# Reading mutations in a minibinder for a chagasin domain

The surface this binder covers is a stretch of β-strands and neighbouring loops, mixing hydrophobic, polar and charged side chains. It belongs to the proteinase inhibitor I42 chagasin domain-containing protein from Rhodococcus.

Target sequence: MKHIATGPKDVTVGVGDTIELHLRENTSRDYCWSTSRVGEGLVLRDIRFLPSKNPLPGGTGERVFCFKARRAGTWPISLRMRKHADLVADRANMTVTVA

Starting binder, 87 residues: PTKKELRKDFLIIAKEYNKLESDLTKALDEKDDPAMAEGYVNLFDQKQFIINYVKNNPEQDKDELKTLRSFIKRAKKVIKKYLDYID

A model of the two together, with the target as the first chain:
Amino acid sequence: MKHIATGPKDVTVGVGDTIELHLRENTSRDYCWSTSRVGEGLVLRDIRFLPSKNPLPGGTGERVFCFKARRAGTWPISLRMRKHADLVADRANMTVTVA
Amino acid sequence: PTKKELRKDFLIIAKEYNKLESDLTKALDEKDDPAMAEGYVNLFDQKQFIINYVKNNPEQDKDELKTLRSFIKRAKKVIKKYLDYID
């Protein structure tokens, strides 16, 4: 079963389910969402980018993180929007409960 | 961005890449499950970051771009070892 989250929010899923997390991302070339921690009961399977249909300067697209729930438990996902290792512009956190 | 800034960015990215590849490789060798899970996430993330960086910085030095593309290729191999381990 596939679960879609727009923005960070706590979710409850079953083992084997897929979680698709959508985060707004400016089209500034310098900053991208990336994961900083993923609980052991989850596995990150894919990262995609969905560009804005209206490509104005400073326009917003979506970064999409696809996780699979592999083990029951309560697992964190932490993400940060960064330019490089030393410059972080934003953070997001959520909890995935796998039943 | 200036050529100096691009070179500085490259050095930061390369240093972090080498650390993350080493961390996951060590965790795989030791079969340290918590370290493997953490190393996988970090290396996967750095791979995706480098893919984005190369797309967004075509003015980067050509030898540095070649190095970054080699990191992407190497990362794919190492993360596949982890995926095979958990399957």

All structures and binding outcomes here are computed estimates, and none has been measured. Each round mutates the running best. Residues belong to the binder unless marked as the target's.

## Round 1

What does serine in place of Gln48, in helix 2, do?

Prediction: The variant is predicted to bind far more tightly and becomes the running best. The starting design has no reliable placement, whereas this one docks with Ser48 against target Ile47. The smaller side chain probably lets the helix approach.

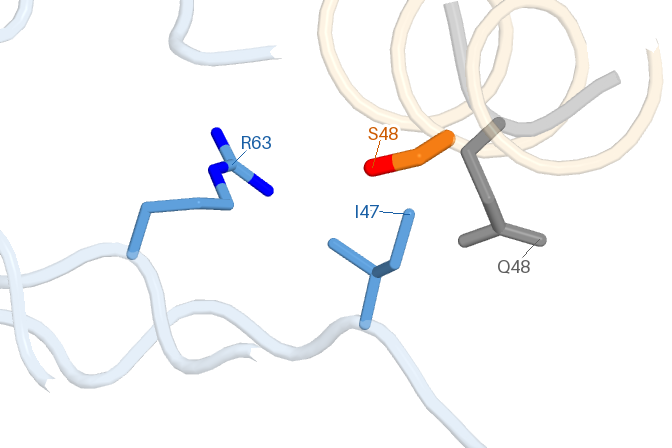
Gln48 (gray) changed to serine (orange), with target Ile47 and Arg63 (blue). These views use one predicted model apiece and draw its polar contacts as dashes; the discussion ignores those that don't recur across predictions.

## Round 2

How do phenylalanine in place of Val41 and tryptophan in place of Asp87 fare?

Prediction: They make a far poorer predicted binder. In helix 2, Val41 rests on target Val38, while the terminal Asp87 grazes target Arg45. With both enlarged, no convincing pose remains. Crowding is plausible, but either mutation could be responsible.

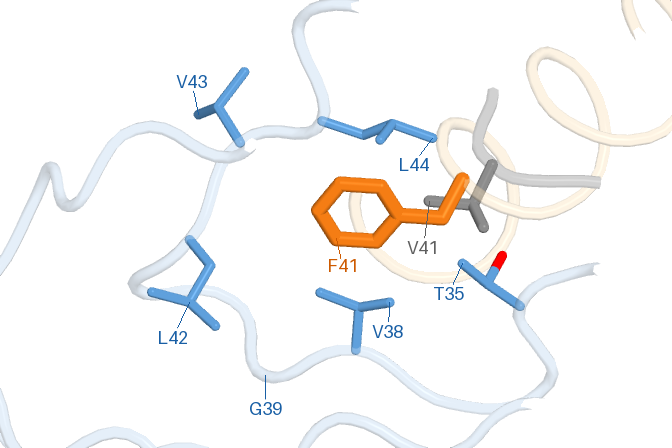
Phenylalanine at position 41, with target Thr35, Val38 and Leu44.

## Round 3

What follows from glutamine in place of Phe44, in helix 2?

Prediction: This design is predicted to bind much more weakly. The phenylalanine lies across the target strand from Leu44 to Ile47, and with glutamine the binder cannot be placed reliably. In this background, docking seems to depend on the ring's packing.

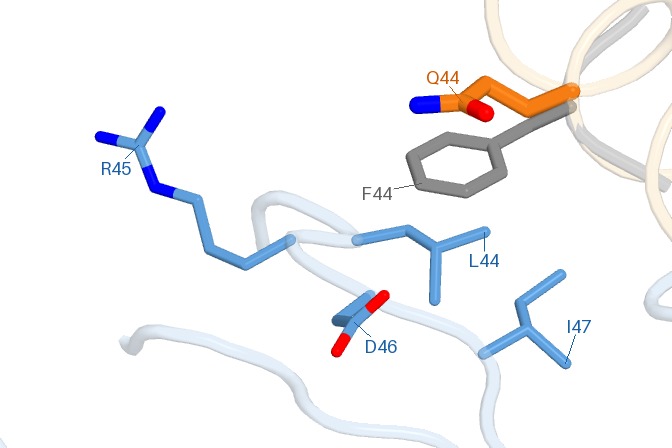
Glutamine at position 44, with target Leu44 through Ile47.

## Round 4

What about tryptophan in place of Tyr40 and phenylalanine in place of Leu83?

Prediction: The result is a much poorer predicted binder. Tyr40, in helix 2, touches target Leu44 and hydrogen-bonds to its backbone, while Leu83, in helix 3, skims the same strand. The variant has no dependable pose, perhaps because one of the larger rings does not fit.

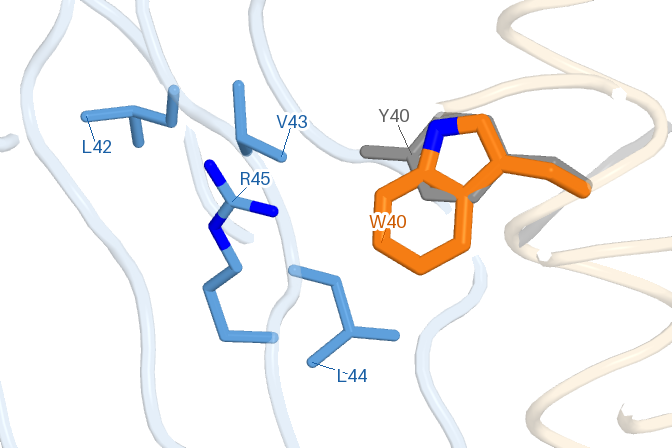
Tryptophan at position 40, laid onto the earlier pose, with target Val43, Leu44 and Arg45.

## Round 5

How does the binder respond to valine in place of Asp45 and serine in place of Gln46, both in helix 2?

Prediction: It is predicted to bind far more weakly. Asp45 hydrogen-bonds to the backbone and side chain of target Thr35, and Gln46 to target Arg82. The variant loses these bonds and sits differently, with both new residues only brushing target Arg29.

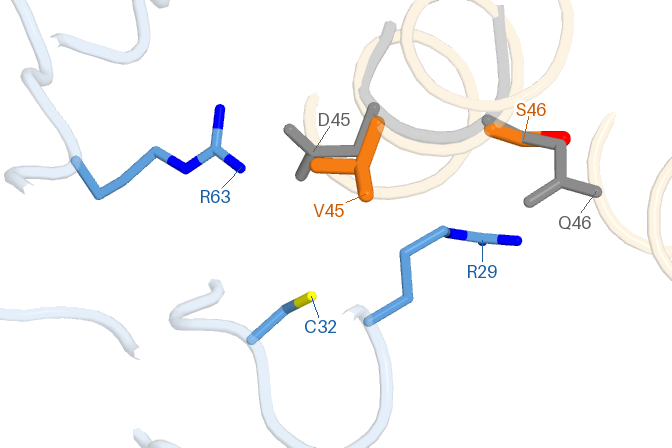
Valine at 45 and serine at 46, the old binder laid onto the new pose, with target Arg29, Cys32 and Arg63.

## Round 6

What happens with arginine in place of Asp45?

Prediction: Arginine gives a far poorer predicted binder. No reliable pose survives, suggesting that a long, positive side chain cannot stand in for the short carboxylate that bonds to target Thr35.

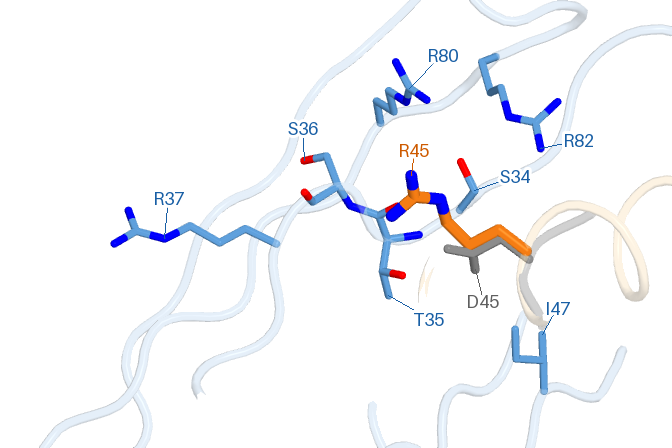
Arginine at position 45, laid onto the earlier pose, with target Thr35, Arg37, Arg80 and Arg82.

## Round 7

How does tyrosine in place of Asp45 compare with the running best?

Prediction: It is predicted to bind much more weakly. The binder adopts another pose, where the tyrosine hydrogen-bonds to the target's Trp33 backbone and Arg63. These contacts apparently cannot replace the arrangement around target Thr35.

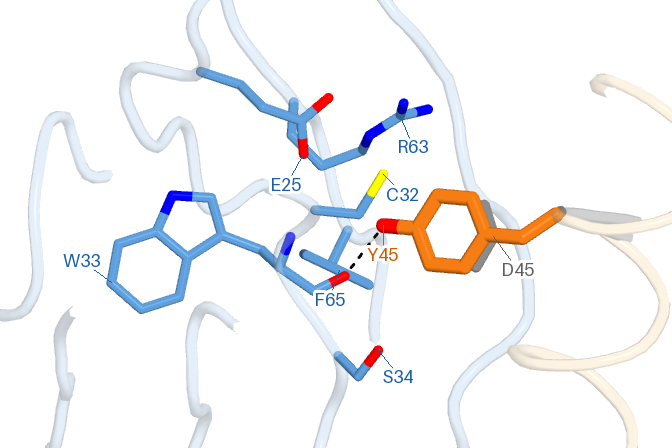
Tyrosine at position 45, the old binder laid onto the new pose, with target Cys32, Trp33 and Arg63.

## Round 8

What is the effect of threonine in place of Asp45?

Prediction: This is a far poorer predicted binder. Threonine keeps the side-chain hydrogen bond to target Thr35 but loses the backbone one. Bonds from Glu16 to target Ala85 and from Gln46 to target Arg82 also disappear. Aspartate's two oxygens may serve both Thr35 partners better than one hydroxyl can.

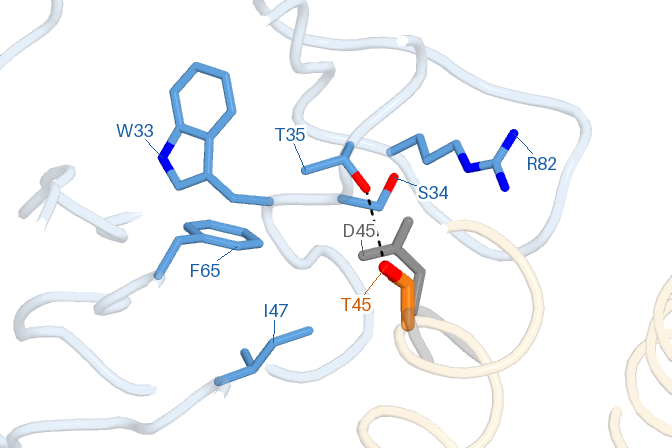
Threonine at position 45, with target Ser34, Thr35 and Arg82.

## Round 9

What comes of histidine in place of Asn52, in helix 2?

Prediction: The design is predicted to bind more tightly, and His52 is carried forward. Like asparagine, it hydrogen-bonds to target Arg63. It also bonds to the backbone of target Tyr31 and nestles against target Thr27, Asp30 and Cys32. A polar ring seems to suit this loop by combining bonding with packing.

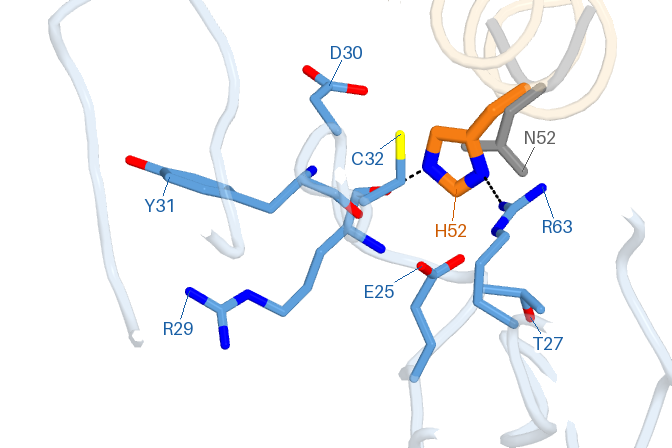
Histidine at position 52, with target Thr27, Tyr31, Cys32 and Arg63.

## Round 10

How do phenylalanine in place of Glu16, in helix 1, and tryptophan in place of Gln46 perform?

Prediction: The pair yields a much poorer predicted binder. Hydrogen bonds to the target's Ala85 backbone and Arg82 give way to packing on its Ala85 and His84, and Phe49 leaves target Arg82. The new packing probably fails to compensate for the lost polar contacts.

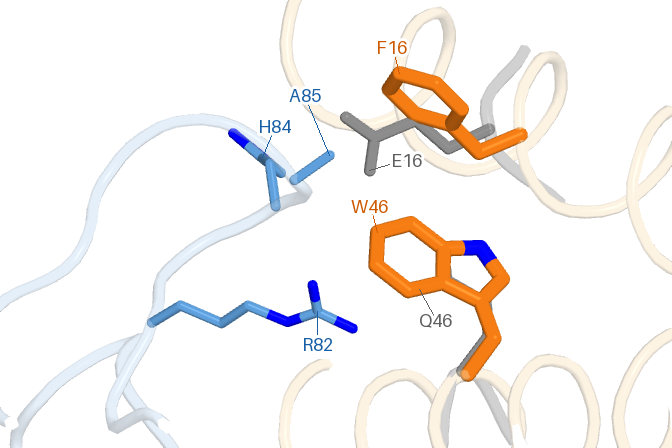
Phenylalanine at 16 and tryptophan at 46, with target Arg82, His84 and Ala85.

## Round 11

What do isoleucine in place of Val41 and isoleucine in place of Phe44 do?

Prediction: Predicted binding is about the same, so the running best stands. Ile41 still meets target Val38, while Ile44 retains contact with target Leu44 and Ile47, which may be the hydrophobic packing that matters. Elsewhere, Asp87 gains a salt bridge to target Arg45.

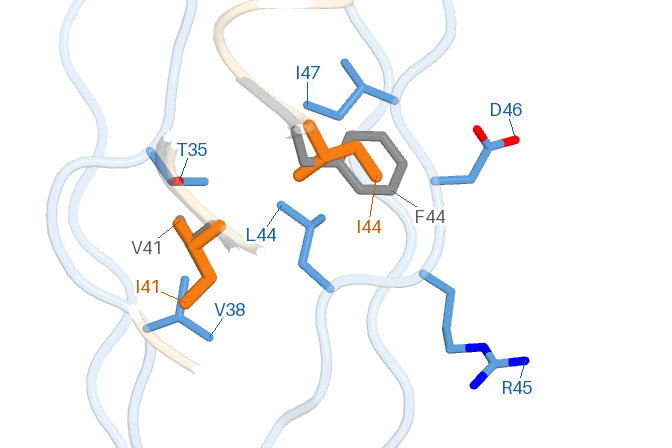
Isoleucines at 41 and 44, with target Val38, Leu44 and Ile47.

## Round 12

What results from glutamine in place of Phe44 together with histidine in place of Asn57?

Prediction: This is a better predicted binder, and both mutations are kept. Loop residue Asn57 has no lasting contact, whereas His57 touches and hydrogen-bonds to target Asp30. Asn56 gains a bond to the backbone of target Arg29, while packing at position 44 narrows to target Leu44.

Glutamine is costly in round 3, where His52 and His57 are absent. Their contacts may make the phenyl ring dispensable, though neither new mutation can be credited alone.

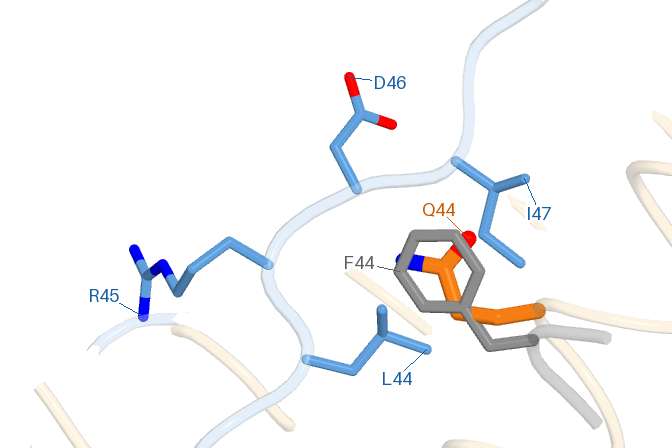
Glutamine at position 44, with target Leu44, Arg45, Asp46 and Ile47.

## Round 13

How does lysine in place of Pro34, in helix 2, fare?

Prediction: The variant is predicted to bind about as tightly and is not kept. Neither residue makes steady contact with the target, which probably explains the indifference.

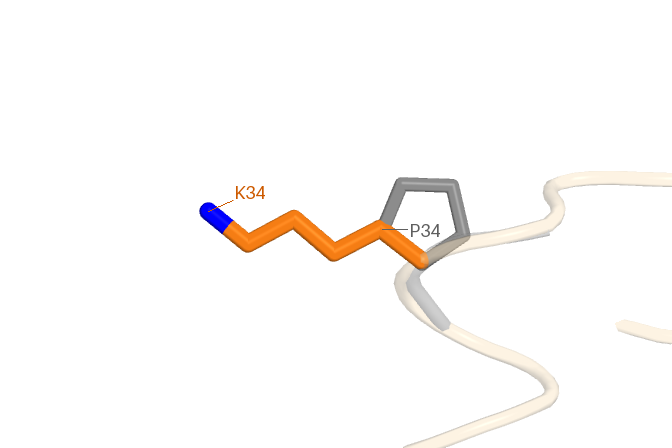
Lysine at position 34, with no target residue near enough to draw.

## Round 14

What about aspartate in place of Tyr53, in helix 2, and lysine in place of His57?

Prediction: The design is predicted to bind far more weakly. Lys57 forms a salt bridge with target Asp30, but both rings' packing on that residue is lost, as is Asn56's bond to target Arg29. Asp53 makes no steady contact and may be repelled by target Asp30.

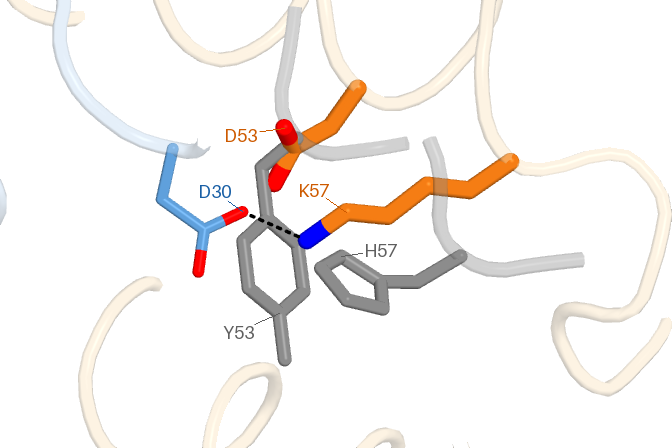
Aspartate at 53 and lysine at 57, with target Asp30.

## Round 15

What follows from tyrosine in place of Asp9, in helix 1?

Prediction: Tyrosine makes a poorer predicted binder. It removes a negative charge near target Asp30 and still lies against target His84, but loses the hydrogen bond to that histidine. Ile12 also loses its packing there. These losses seem to outweigh any relief from repulsion.

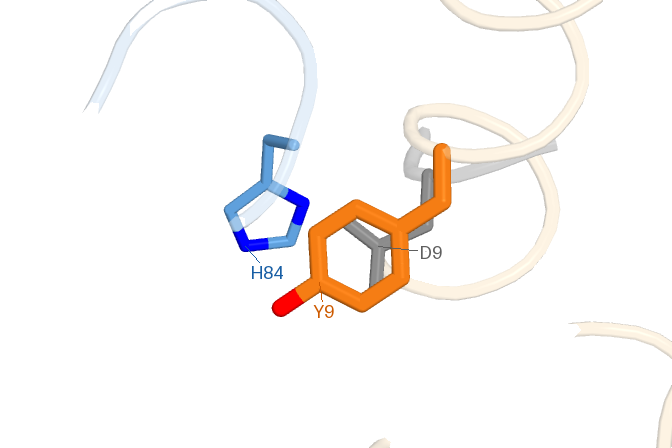
Tyrosine at position 9, with target His84.

## Round 16

What happens with tryptophan in place of Ser48 and phenylalanine in place of Ile86, in helix 3?

Prediction: The variant is predicted to bind much more weakly. Trp48 touches target Ile47 but lacks serine's hydrogen bond to target Arg63, and Asp45 loses packing on target Thr35. Position 86 only grazes the target either way, so bulk at 48 is the likelier cause, though it is not isolated.

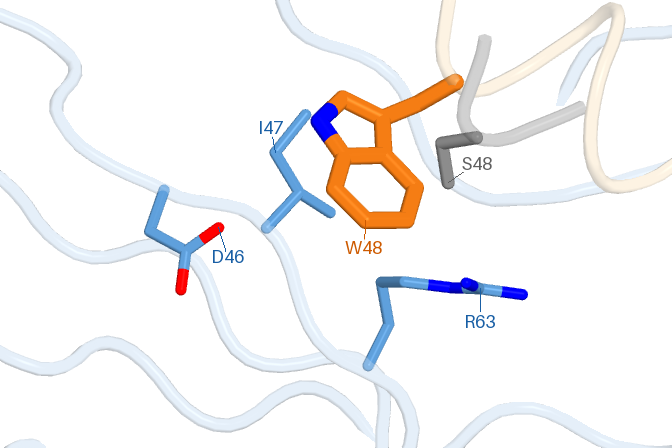
Tryptophan at position 48, with target Asp46, Ile47 and Arg63.

## Round 17

How do asparagine in place of Ile13, in helix 1, and glycine in place of His57 perform?

Prediction: Together they give a far poorer predicted binder. Ile13 leans on target His84 and His57 holds target Asp30; without them, the binder has no trustworthy placement. Either loss, or glycine's flexibility, could contribute.

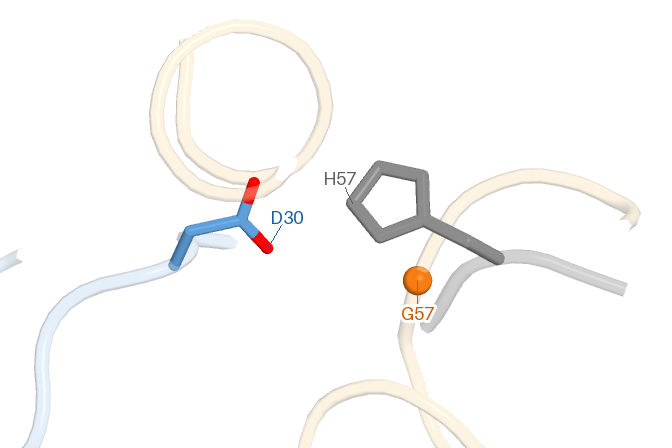
Glycine at position 57, laid onto the earlier pose, with target Asp30.

## Round 18

What does asparagine in place of Ser48 do?

Prediction: This variant is predicted to bind more weakly. Asparagine keeps the packing on target Ile47 and the bond to target Arg63, so its own contacts do not explain the drop. Val41 parts from target Leu44 and His52 from target Thr27, suggesting that the extra size nudges the helix.

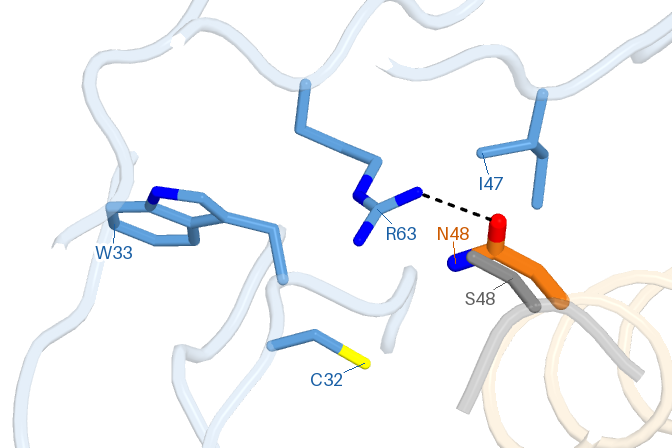
Asparagine at position 48, with target Ile47 and Arg63.

## Round 19

What comes of tyrosine in place of Leu20, in helix 1, and asparagine in place of Tyr40?

Prediction: The design is a better predicted binder and becomes the running best. Asn40 preserves the hydrogen bond to the backbone of target Leu44 without the ring's packing, and Gln44 gains a bond to that backbone too. Tyr20 just reaches target Ala85, whereas leucine has no steady contact. Glu16 and Val41 gain packing on target Ala85 and Val38, respectively. The two mutations' shares cannot be separated.

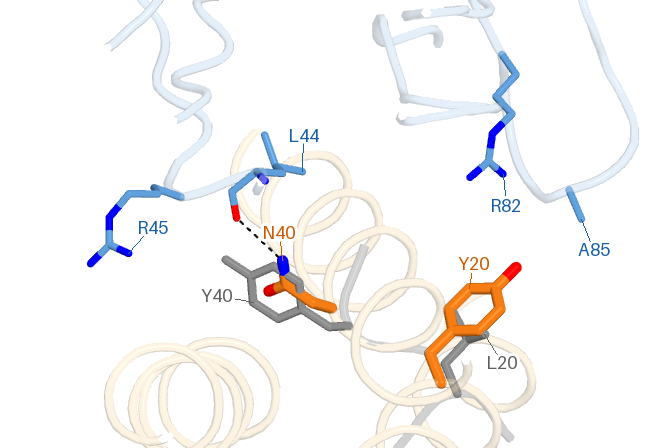
Asparagine at 40 and tyrosine at 20, with target Leu44, Arg45, Arg82 and Ala85.

## What this target wants

The best design overall comes from round 19 and is predicted to bind far more tightly than the start. It carries Tyr20, Asn40, Gln44, Ser48, His52 and His57.

Final sequence: PTKKELRKDFLIIAKEYNKYESDLTKALDEKDDPAMAEGNVNLQDQKSFIIHYVKNHPEQDKDELKTLRSFIKRAKKVIKKYLDYID

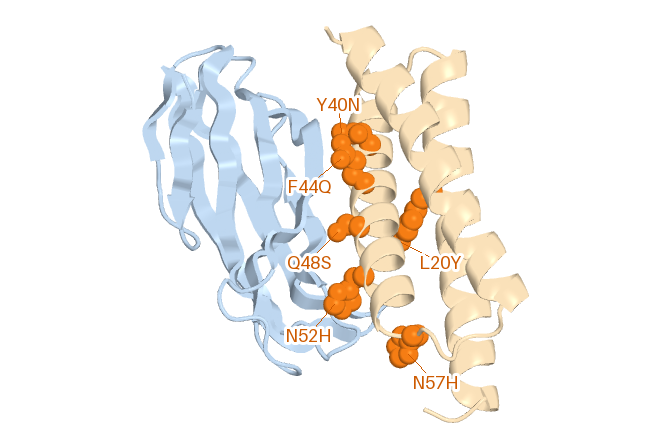
The final complex, target pale blue and binder pale orange, with side chains that differ from the start as orange spheres.

The predictions favor an interface centred on helix 2. They prefer aspartate at 45, bonded twice to target Thr35, a small serine at 48 beside target Ile47 and Arg63, and an aliphatic residue at 41 against target Val38. Amides at 40 and 44 can bond to the backbone of target Leu44, although Gln44 is tolerated here only alongside histidines at 52 and 57. Those polar rings engage the target loop around Asp30.

On helix 1, the favored design surrounds target His84 with hydrophobic Ile12 and Ile13 and hydrogen-bonding Asp9 and Glu16. At the binder's C-terminal end, Leu83 and Asp87 meet target Arg45.

The predictions argue against replacing Asp45, enlarging Ser48, or trading the hydrogen bonds near target His84 for aromatic bulk.